A nanobody against very short patch repair endonuclease

The surface that this nanobody covered on very short patch repair endonuclease was largely helical. Two stretches far apart in the target's sequence lay side by side there, presenting nonpolar side chains among polar and charged ones. All structures and binding effects described here were computed, not measured.

Target sequence: MKSKHGFETSRERSQLMRKIRSKDTGPEKALRKLLWNAGIRYRKNVKKLPGSPDLVIQKHRVAIFIDGEFWHGHNWEDKKQKLKTNKEYWIPKIEKNIVRDQATNHKLEYLGYKVLRFWQHEIEQNPAMCYLKVMQAIEK

Starting nanobody: EVQLVESGGGLVQAGGSLRLSCAASGSTISTKGLGWYRQAPGKQRVVVASINSGGNTAYSNSVKGRFTISRDNAKNTVYLQMNSLKPEDTAVYYCWLIDTSWDIYWGQGTQVTVSS

Residues are numbered sequentially along each chain, not by an antibody convention. At the start, the binder's CDR3 lay across both stretches, reaching target P27, A30, L34, P127 and A128, while CDR2 met target M129 and the framework met target A38, Y131 and L132. Each trial altered the best design so far, called the template.

The first trial, N52D in CDR2, made for a worse predicted binder. The asparagine had grazed target Q125 and N126. The aspartate sat more closely against N126, and binder N61 gained a hydrogen bond to target E139. These added contacts did not explain the decline.

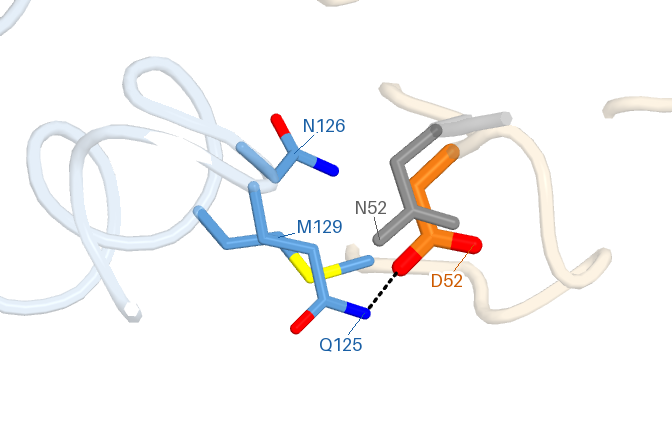
The N52D swap near target Q125, N126 and M129, with the old side chain gray, the new one orange and target residues blue. Only one of the repeated predictions is pictured each time, with dashes for its possible hydrogen bonds; the discussion ignores those that don't recur across predictions.

Versus the template, Y59F in CDR2 was predicted to bind about equally well. Removing the hydroxyl left a faint contact with target L132 and lost one with Q136, suggesting that the group contributed little. The swap was not kept.

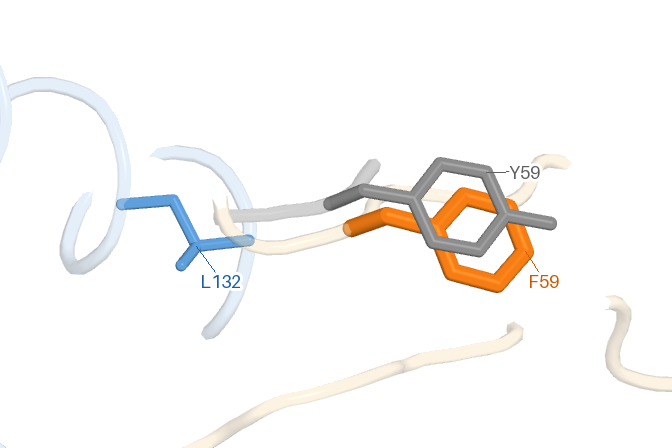
The Y59F swap beside target L132.

A binder carrying K32L in CDR1 fell far short of the template in predicted binding. The lysine had only brushed target Q125 and P127, yet with leucine no reliable complex could be modelled. Such light contacts did not account for so large a loss.

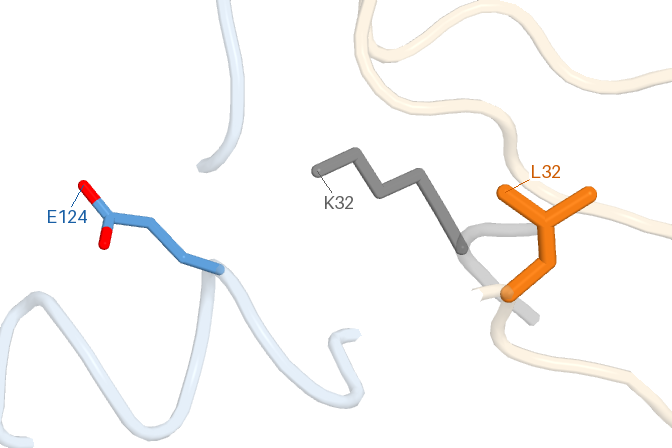
The K32L swap beside target E124.

When introduced into CDR2, N52L greatly impaired predicted binding and left the binder's placement uncertain. Leucine is close to asparagine in size but its side chain cannot form hydrogen bonds, which may have suited it poorly to the amides of target Q125 and N126.

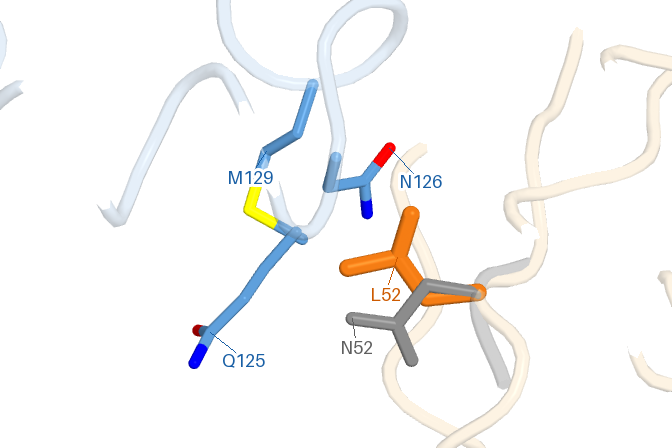
The N52L variant laid onto the template's pose, with target Q125, N126 and M129.

With N56S, also in CDR2, computed binding was essentially unaffected. Both side chains merely skimmed target N126, as might be expected of small polar residues at an interface's rim. The starting design remained the template.

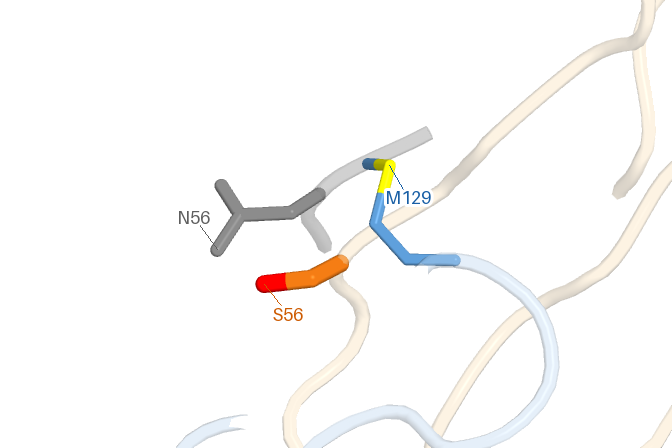
The N56S swap beside target M129.

The next trial combined N52D and Y59F with W102Y in CDR3, and made for a better predicted binder. Like the tryptophan, Y102 rested against target G26, P27, E124 and P127, but it also reached A30 and formed a hydrogen bond to the backbone of E124. Binder D52 settled against target N126, the backbone of binder F59 bonded to target Q136, and binder N61 bonded to target E139. Since neither CDR2 swap had helped alone, the tyrosine was a plausible contributor, but its effect was not separated from that of the combination. All three swaps entered the template.

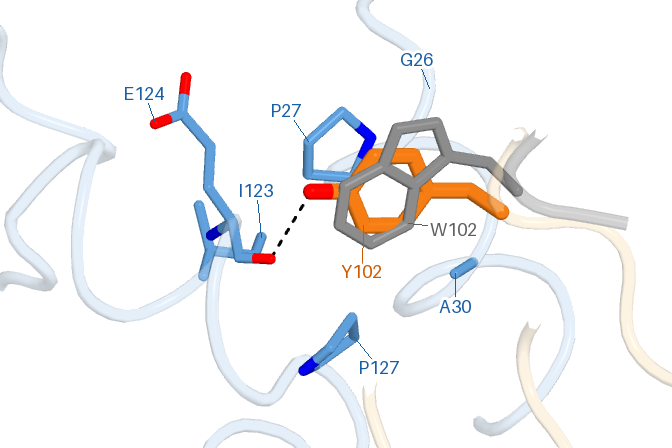
The W102Y swap among target G26, P27, A30, I123, E124 and P127.

Versus this new template, D52Y was predicted to bind far worse. Both residues lay against target N126, so the contacts offered no clear cause. Taken with the earlier leucine, the result suggested that this position preferred a short polar side chain to a greasy or bulky one.

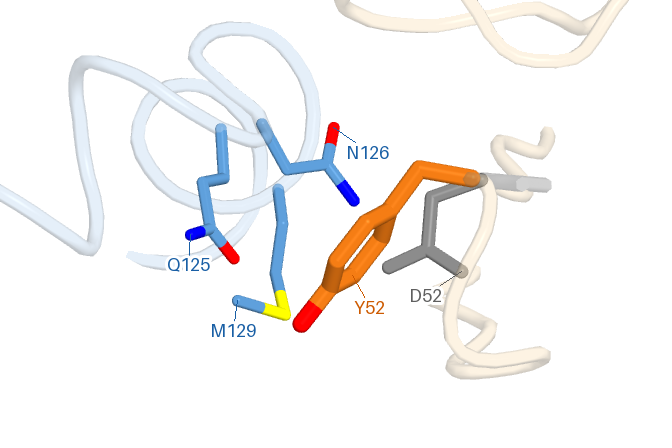
The D52Y swap near target Q125, N126 and M129.

The variant carrying S50G in CDR2 underperformed the template in modelled binding. Serine had made glancing contact with target N126, A128, M129 and L132, of which glycine retained only L132. Binder Q44 also left target A38. Removing the side chain probably left space unfilled, and may have loosened the backbone.

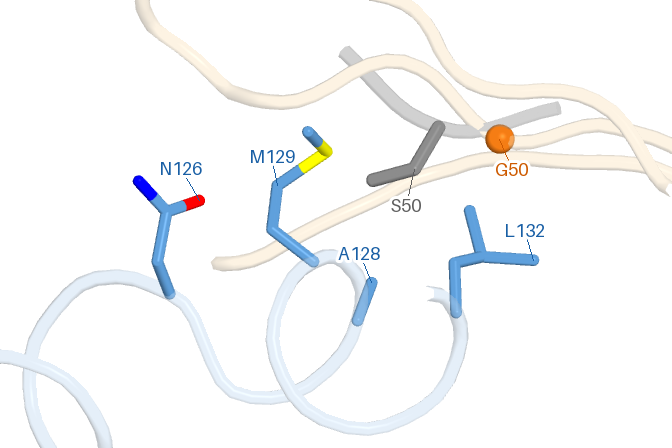
The S50G swap facing target N126, A128, M129 and L132.

Introducing F59M impaired predicted binding. The backbone hydrogen bond to target Q136 survived, so the contacts left the loss unexplained. As tyrosine and phenylalanine had been interchangeable, a rigid aromatic ring may have served better here than a flexible chain.

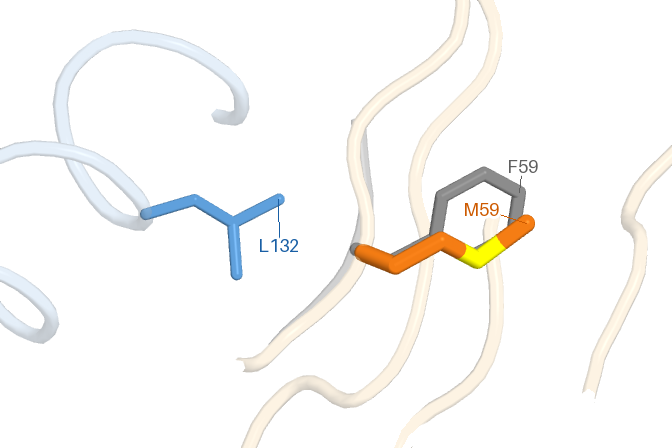
The F59M swap beside target L132.

With Y102L in CDR3, computed binding suffered severely, and no dependable arrangement of the two proteins emerged. Leucine could supply neither the tyrosine's hydrogen bond to the backbone of target E124 nor a flat ring for target G26, P27 and P127. Either loss could have mattered.

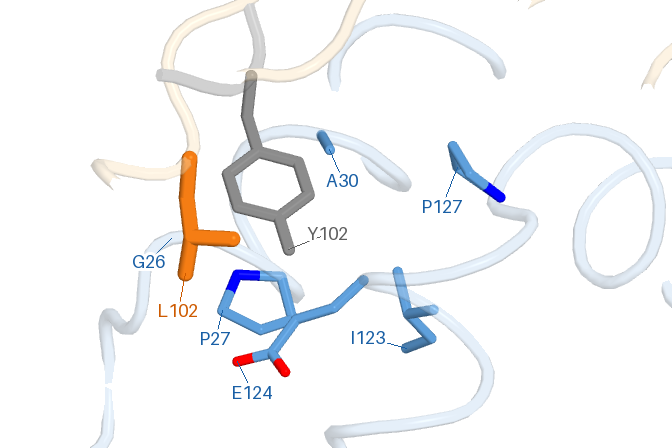
The Y102L swap among target G26, P27, A30, I123, E124 and P127.

The CDR3 swap I104E made for a far worse predicted binder, one that could not be placed on the target with confidence. Isoleucine had lain against target K33 and L34. A nearby lysine might seem to invite an acid, but the likelier need was for hydrocarbon to cover the leucine and the lysine's nonpolar stem.

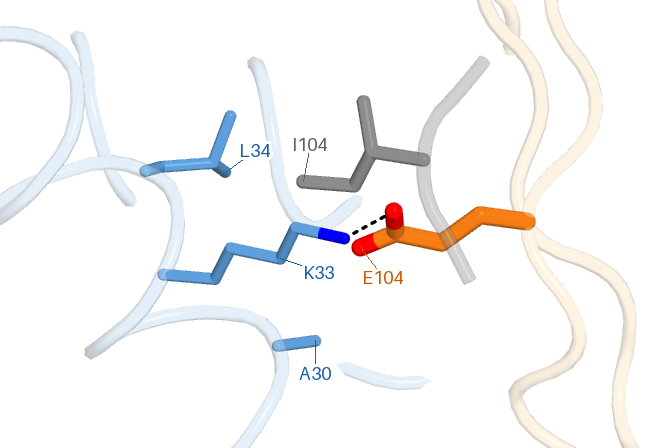
The I104E swap near target A30, K33 and L34.

Compared with the template, S50T in CDR2 was predicted to bind better. Where serine had made only light contacts, threonine formed a hydrogen bond to target N126 and pressed against A128 and M129. Binder D52 gained contact with target M129 as binder A58 lost it. The added methyl group probably filled space while preserving a useful hydroxyl, and the swap was carried forward.

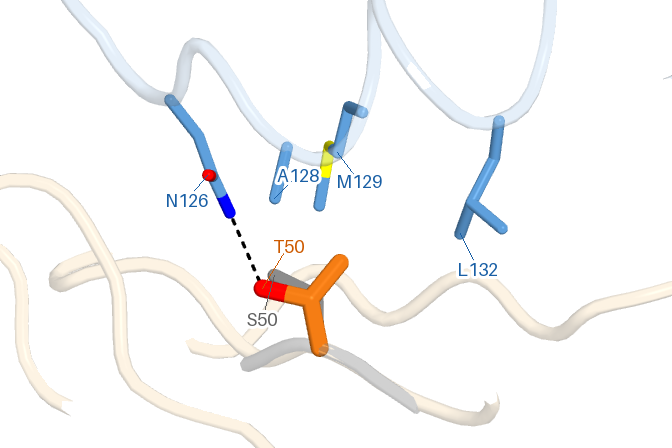
The S50T swap, with the old binder laid onto the new pose, near target N126, A128, M129 and L132.

A binder bearing T50F fell far below the updated template in predicted binding and yielded no trustworthy pose. Phenylalanine lacked the hydroxyl for target N126, and its ring was probably too large for the space beside A128 and M129.

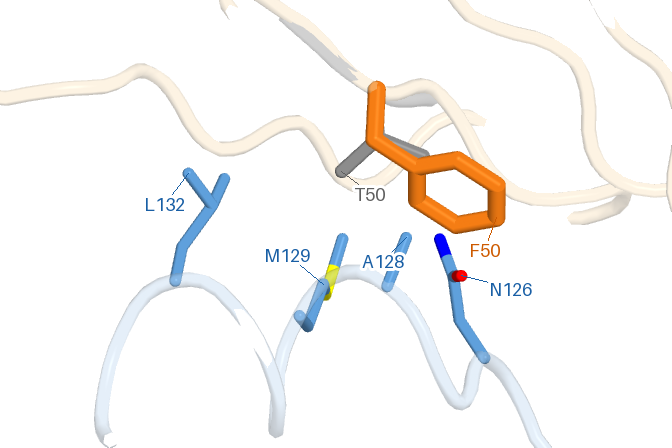
The T50F variant laid onto the template's pose, with target N126, A128, M129 and L132.

When introduced into CDR1, G33I improved predicted binding. Glycine had scarcely reached target N126, whereas isoleucine fitted against it, apparently occupying a gap. The gain came even though binder D52 parted from target M129 and binder I98 from target P127. This swap joined the template.

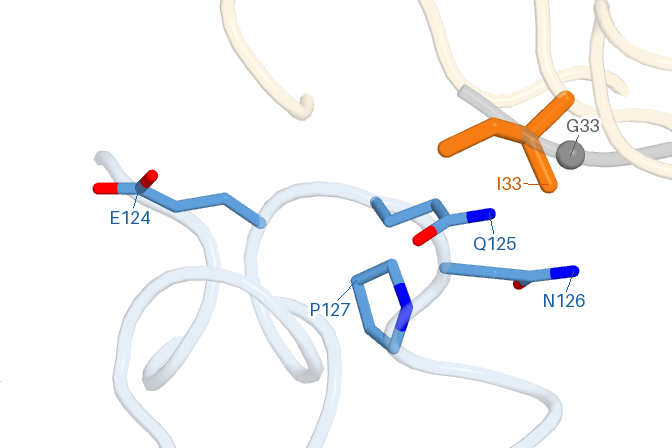
The G33I swap near target E124, Q125, N126 and P127.

As for I104D, modelled binding suffered. Aspartate stayed against target K33 and formed a salt bridge with it, but gave up the isoleucine's contacts with A30 and L34. The ion pair apparently did not repay the lost nonpolar contact, in keeping with the earlier result for glutamate.

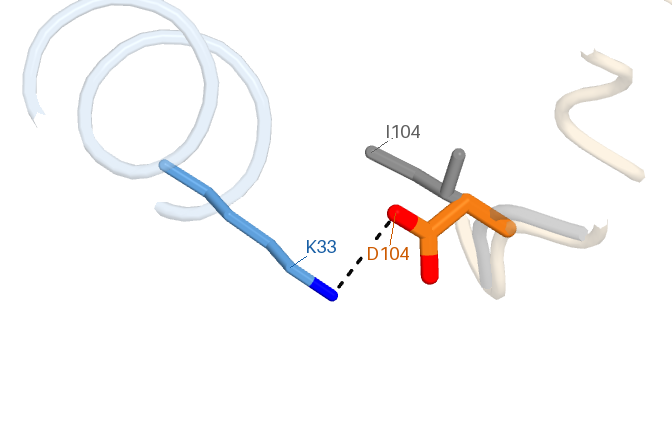
The I104D swap, with the old binder laid onto the new pose, beside target K33.

Tried again on the current template, Y102L made for a far worse predicted binder. This time the leucine could be placed, against target G26, P27 and A30, but the contacts with E124 and P127 were gone, along with the hydrogen bond. Elsewhere, binder I98 regained target P127, while binder V46 and I104 lost target A38 and A30, respectively. Leucine seemed too short to span both stretches of the target as tyrosine had.

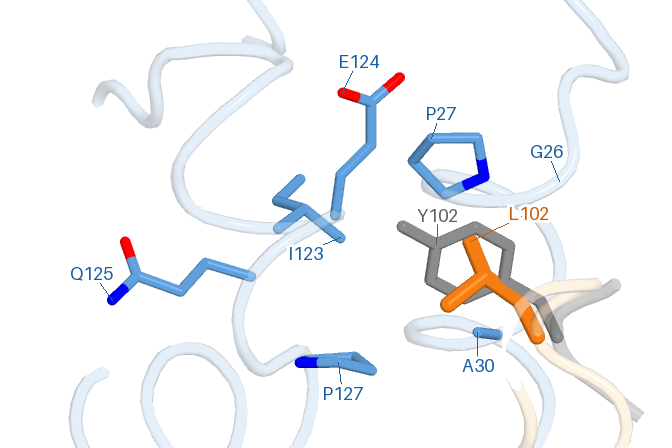
The Y102L swap among target G26, P27, A30, I123, E124, Q125 and P127.

The best design carried G33I, S50T, N52D, Y59F and W102Y. Its interface was modelled with confidence, and it was predicted to bind far better than the starting nanobody.

Final nanobody: EVQLVESGGGLVQAGGSLRLSCAASGSTISTKILGWYRQAPGKQRVVVATIDSGGNTAFSNSVKGRFTISRDNAKNTVYLQMNSLKPEDTAVYYCWLIDTSYDIYWGQGTQVTVSS

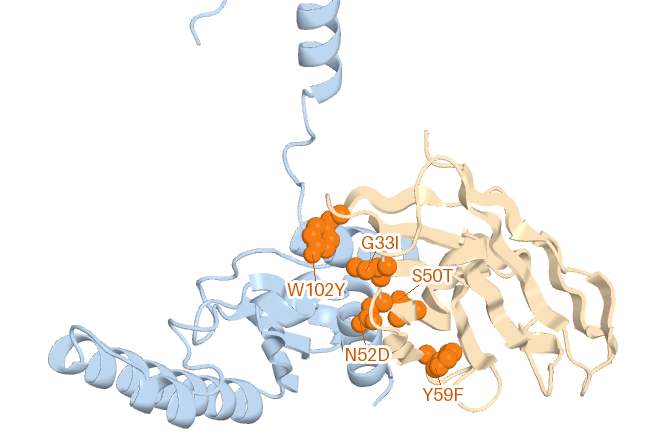
The whole final complex, with the target pale blue, the binder pale orange and side chains that differ from the start as orange spheres.

Overall, the predictions favored a binder that fitted closely around target N126. This meant isoleucine over glycine at binder position 33, and at position 50 a threonine whose hydroxyl could bond to N126 while its carbons met target A128. Position 52 called for a short polar residue. Aspartate there ended up bonded to target Q125, although it had been unfavorable alone and was adopted only in combination.

In CDR3, the predictions favored tyrosine at position 102, bridging target P27 and P127 and bonding to the backbone of E124, and a nonpolar residue such as isoleucine at 104, covering target A30, K33 and L34. An aromatic residue was preferred at binder position 59. Untested positions completed the interface: binder W96 lay on target A128, framework Y37, Q44, V46 and V47 covered target L34, A38, G39, Y131 and L132, and binder R45 and N61 formed hydrogen bonds with target N37 and E139. The binder changes that the predictions disfavored were acids at 104, leucine at 32 or 102, leucine or tyrosine at 52, methionine at 59, and either glycine or a large ring at 50.